Fitting a helical minibinder to holo-[acyl-carrier-protein] synthase

An exposed β-sheet poses a mixed chemical problem, because a binder must cover its nonpolar side chains without stranding the polar groups between them. The site on holo-[acyl-carrier-protein] synthase from Bacilli was of this kind, with valines and isoleucines beside serines and a glutamine, and charged residues on nearby helices and loops. Every structure and binding outcome described here came from computation rather than experiment.

Target sequence: MVAGIGIDLIDLDHMASVCQKQPRIFEKILTEKEIEVYERYGEKRKLEFLAGRYAVKEAFSKAMGTGIGKTVTFKSISVLTNNKGQPVVVKSPYEGNVFVSISHSQKMAVAQVVLEKIK

Starting sequence of the 92-residue minibinder: GLSPKEQAKLEKKIEKAMDKLFADAREFSKSEKLTKGNIPPTIKRLKKIQKALEHLAKLLKKDEYKKKFHKNVKAFAKLNLATIKAIEKKLQ

The binder lay against the site mainly through helices 1 and 3. Each variant was made from, and compared with, the incumbent, meaning the best design so far.

The L34V variant looked like a worse binder than the incumbent in the prediction. The binder's loop leucine had grazed target V2 and I5, whereas valine rested on I5 alone, and binder S29 gained a hydrogen bond to target K62. These contacts did not explain the decline, and L34 stayed.

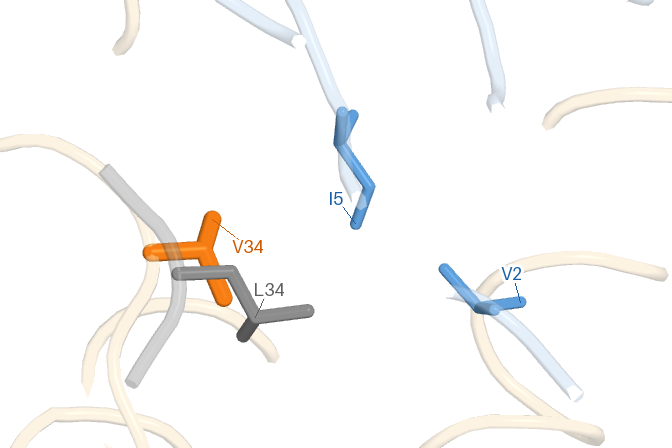
L34V is shown with target V2 and I5, the old side chain in gray, the new in orange and target residues in blue. In every panel, a dashed line is a polar contact in that particular model; some don't hold up in repeat predictions, and the text doesn't count them.

Against the incumbent, E15W was predicted to leave a far poorer binder. In helix 1, glutamate had lain against target K107 and formed a salt bridge with it. Tryptophan only brushed target S105 and Q106, and binder F69 lost its packing on target H104. Losing the charge pair probably contributed, and E15 was retained.

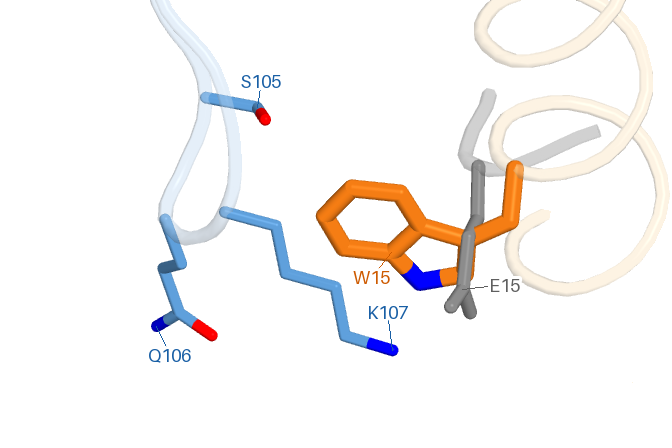
E15W is shown with target S105, Q106 and K107.

E15Y/I87F merited a look because it greatly impaired predicted binding. Tyrosine traded the salt bridge for a hydrogen bond to target Q106. In helix 3, phenylalanine kept isoleucine's contact with target I5 but not V2, and binder K90 came away from target M1. The missing salt bridge was again a suspect, although neither substitution was tested alone. Both were dropped.

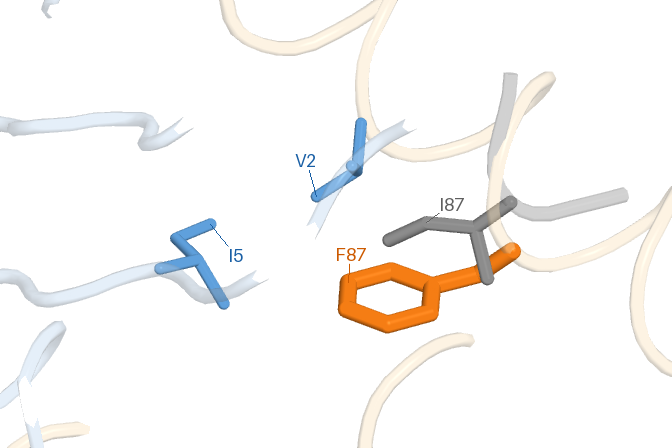
I87F is shown with target V2 and I5.

When K90Q was introduced, the model showed much tighter binding. Near the end of helix 3, lysine had touched target M1 and hydrogen-bonded to the backbone of V2. Glutamine kept both interactions and also packed against V2. A neutral amide costs less to remove from water than a charged amine, which may have suited this nonpolar stretch. The variant became the incumbent.

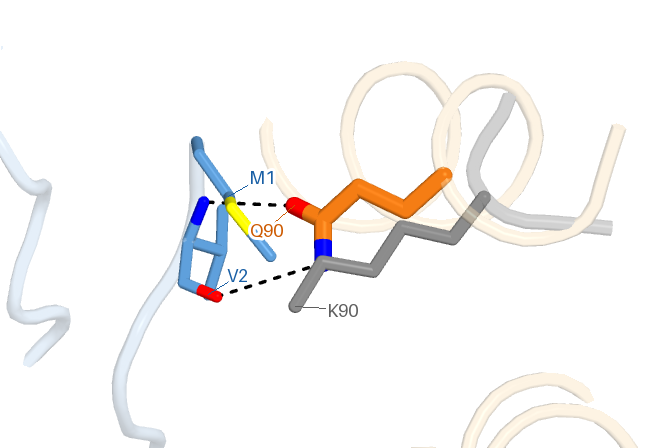
K90Q is shown with target M1 and V2.

The L46F/F69L variant was expected to bind far less strongly. In helix 2, phenylalanine extended leucine's contact with target I5 to I7, while position 69 in helix 3 skimmed target S103 and H104 as before. Binder F28 lost target I5, and binder K33 lost target G65. The new ring may have displaced its neighbors, but the two substitutions were not separated, and neither was kept.

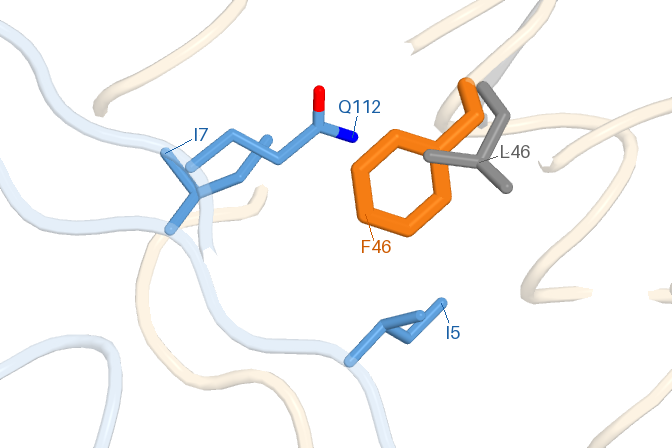
L46F is shown with target I5, I7 and Q112.

The modelled L34M/F76H variant looked neither better nor worse than the incumbent. Methionine added target V2 to the loop's contact with I5. In helix 3, histidine kept phenylalanine's packing on target S101 and Q112, gave up V110, and hydrogen-bonded to S103 and Q112. Polar gains may have offset a nonpolar loss, and the incumbent stood.

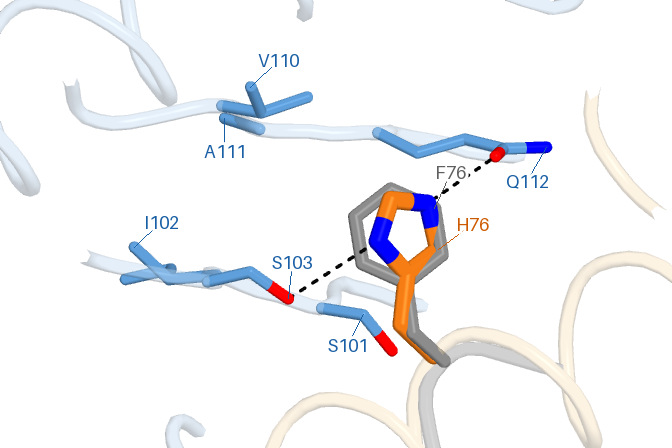
F76H is shown with target S101, S103, V110 and Q112.

Against the incumbent, F76M/I87L was predicted to give a better binder. Methionine held on to target S101 and V110 and exchanged Q112 for I102, while leucine kept target V2 but released I5. Binder F69, N72 and T83 gained contacts with target S105, S103 and V2, respectively, suggesting that helix 3 had settled more closely. Neither substitution could take sole credit, and both were carried forward.

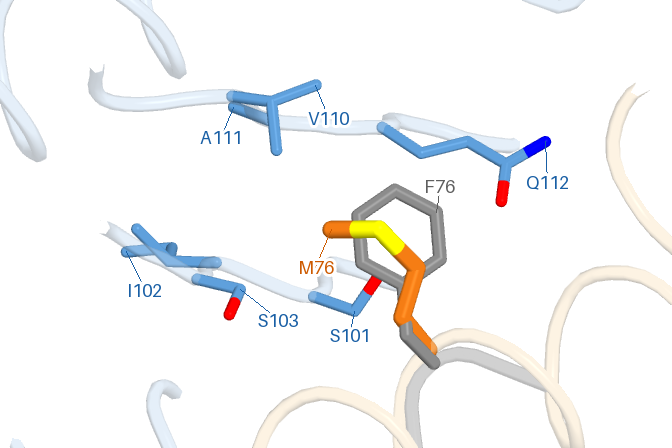
F76M is shown with target S101, I102, V110 and Q112.

M18W deserved attention because it improved computed binding. From helix 1, methionine had reached only target S105, whereas the broad indole covered S103, H104 and S105. A backbone hydrogen bond formed between binder N72 and target S103, and binder F22 and M76 picked up target S105 and A111, respectively. Tryptophan apparently filled space where the strand ran into a loop, and it joined the incumbent.

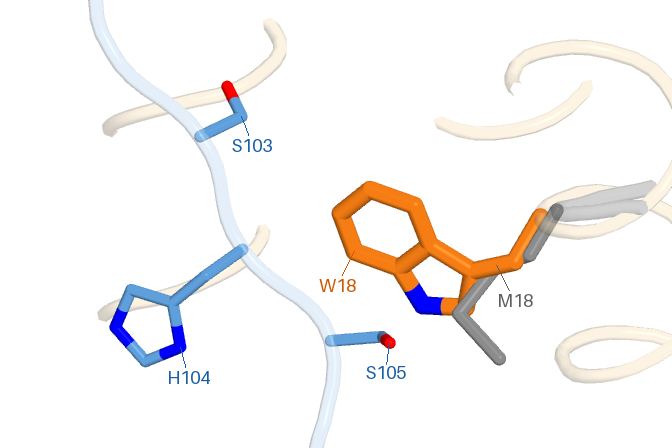
M18W is shown with target S103, H104 and S105.

When M76Q was introduced, predicted binding held about steady. Methionine had spanned target S101, I102, S103, V110 and A111. Glutamine packed only against S101 but hydrogen-bonded to S103, which perhaps repaid the lost packing. M76 remained.

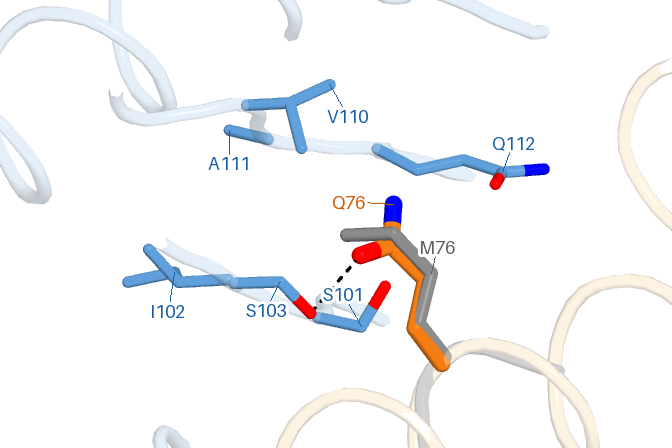
M76Q is shown with target S101, I102, S103, V110 and A111.

The K33P/M76F variant was expected to bind about as strongly as the incumbent. In the binder's loop, proline made the same glancing contact with target K62 and G65 as lysine had. Phenylalanine kept target S101, V110 and A111 and swapped I102 and S103 for Q112. This cautioned against crediting the earlier paired gain to methionine alone. Neither substitution was adopted.

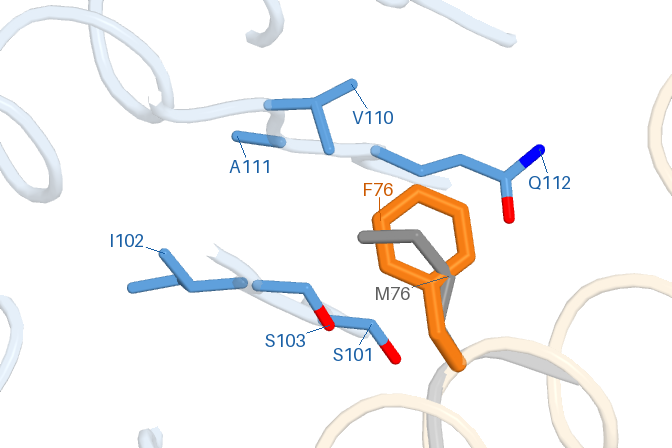
M76F is shown with target S101, I102, S103, V110, A111 and Q112.

The F69E variant looked about equal to the incumbent in the model. The ring had rested on target H104 and S105, whereas glutamate scarcely reached H104. That packing therefore seemed to contribute little, although F69 was left in place.

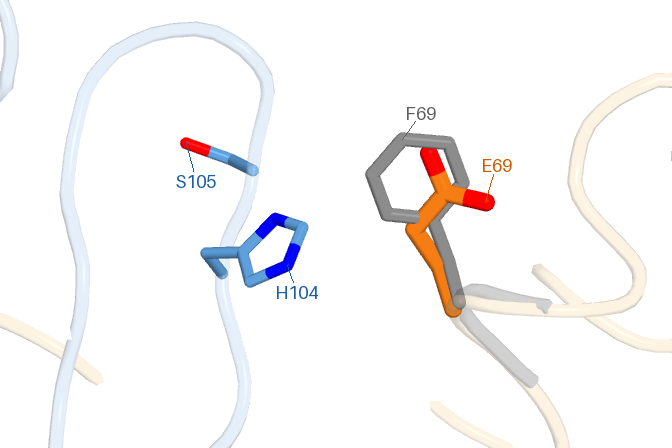
F69E is shown with target H104 and S105.

Against the incumbent, W18M/L46S was predicted to leave a poorer binder. Methionine withdrew from target S103 and H104, keeping only S105, and the neighboring interactions that had arrived with tryptophan disappeared. Serine lost leucine's light touch on target I5 and Q112. The result agreed with the earlier benefit of W18, though L46S may have shared the blame, and the pair was discarded.

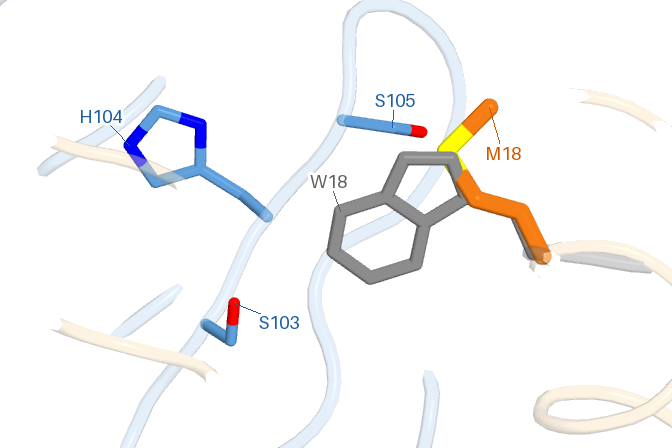
W18M is shown with target S103, H104 and S105.

K68E was instructive because it hardly moved predicted binding. In helix 3, lysine had sat near the like charge of target R45 while forming a salt bridge with target E48. Glutamate paired with R45 instead. With both charges present on the target helix, the reversal probably just exchanged partners, and K68 stayed.

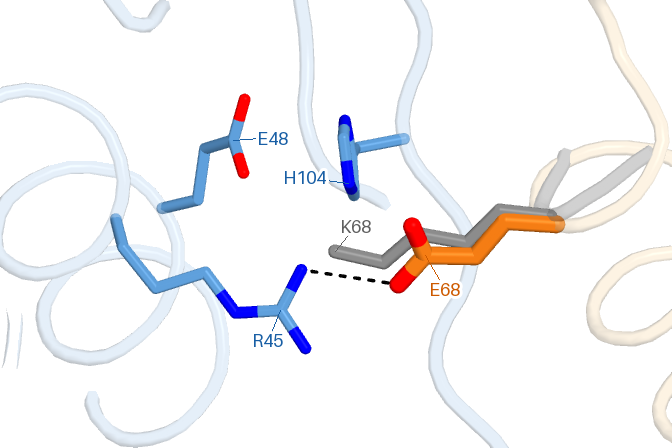
K68E is shown with target R45, E48 and H104.

When L46M/M76R was introduced, the model showed looser binding. Methionine at 46 sat more firmly on target I5 than leucine had, but arginine kept only target S101 and V110 from the patch that M76 had covered. Target S103 also lost its packing with binder W18 and its backbone hydrogen bond with binder N72. This disturbance was a plausible cause, and the incumbent was unchanged.

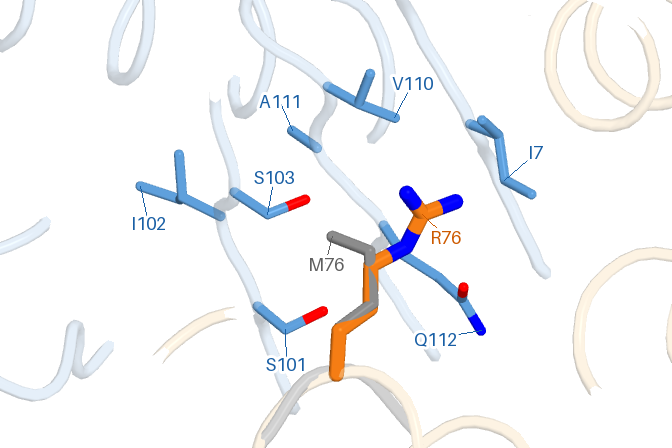
M76R, from L46M/M76R, is shown with target S101, I102, S103, V110 and A111.

The N80W variant was expected to bind less strongly. In helix 3, asparagine had hydrogen-bonded to target Q112. Tryptophan did too, and added packing against target I5 and Q112, yet binder W18 lost target S103. The extra bulk may have shifted the binder at the expense of a more useful contact, and N80 was retained.

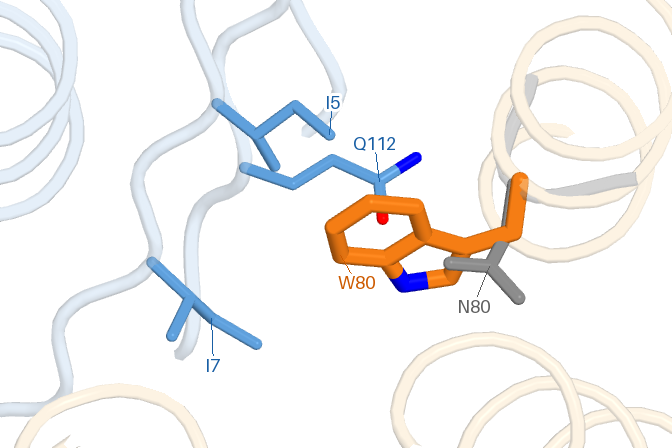
N80W is shown with target I5, I7 and Q112.

The M76R variant looked like a worse binder than the incumbent in the prediction. Arginine gained a hydrogen bond to target Q112 but surrendered methionine's packing on I102, S103 and A111. Binder W18 and N72 again lost the same interactions with target S103. Arginine was thus sufficient for a decline without L46M, perhaps because its long, charged side chain fitted poorly on an uncharged patch. M76 was kept.

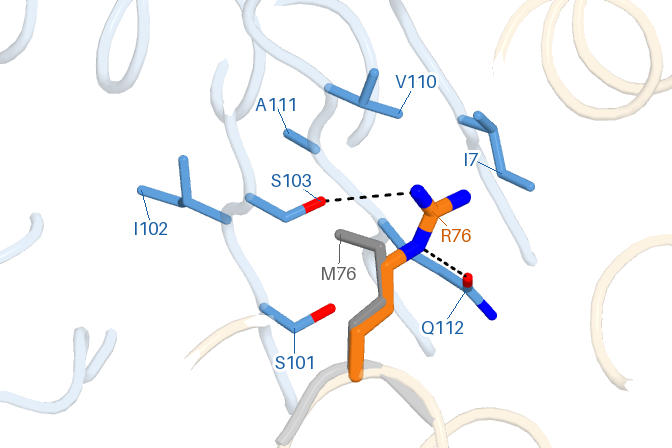
M76R is shown with target S101, I102, S103, V110, A111 and Q112.

The best design overall was M18W/F76M/I87L/K90Q, which had a confidently modelled interface and was predicted to bind far better than the start.

Final sequence: GLSPKEQAKLEKKIEKAWDKLFADAREFSKSEKLTKGNIPPTIKRLKKIQKALEHLAKLLKKDEYKKKFHKNVKAMAKLNLATIKALEKQLQ

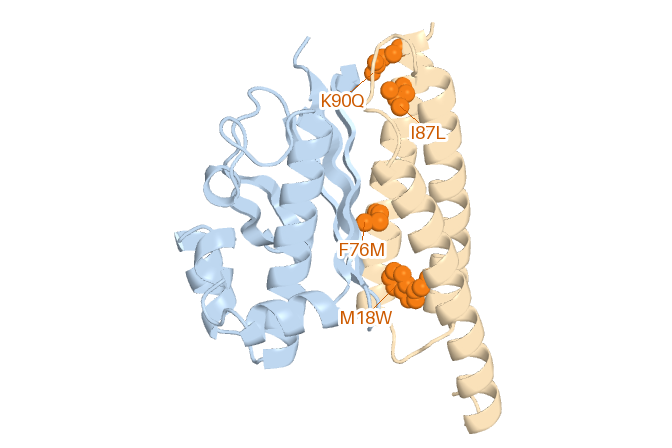
The final complex is shown with the target in pale blue, the binder in pale orange and side chains that differ from the start as orange spheres.

The predictions favored a binder that covered the target's strands with largely nonpolar side chains, supplied by F22, A25, F28, L34, L79, T83 and L87, with hydrogen bonds from K71, N72 and N80. The clearest preferences were for a broad aromatic at binder position 18, over target S103 to S105, and a neutral amide at 90, beside target M1 and V2. Position 76 accepted several uncharged side chains, with methionine favored in combination with L87, while 68 and 69 each tolerated glutamate.

The predictions disfavored aromatics in place of binder E15, although its salt bridge was not among the final model's contacts. They also disfavored valine at 34, arginine at 76 and tryptophan at 80, and every paired change that replaced L46 fared worse. Once W18 was present, each variant that parted it from target S103 was predicted to bind less well, whatever contacts it gained elsewhere.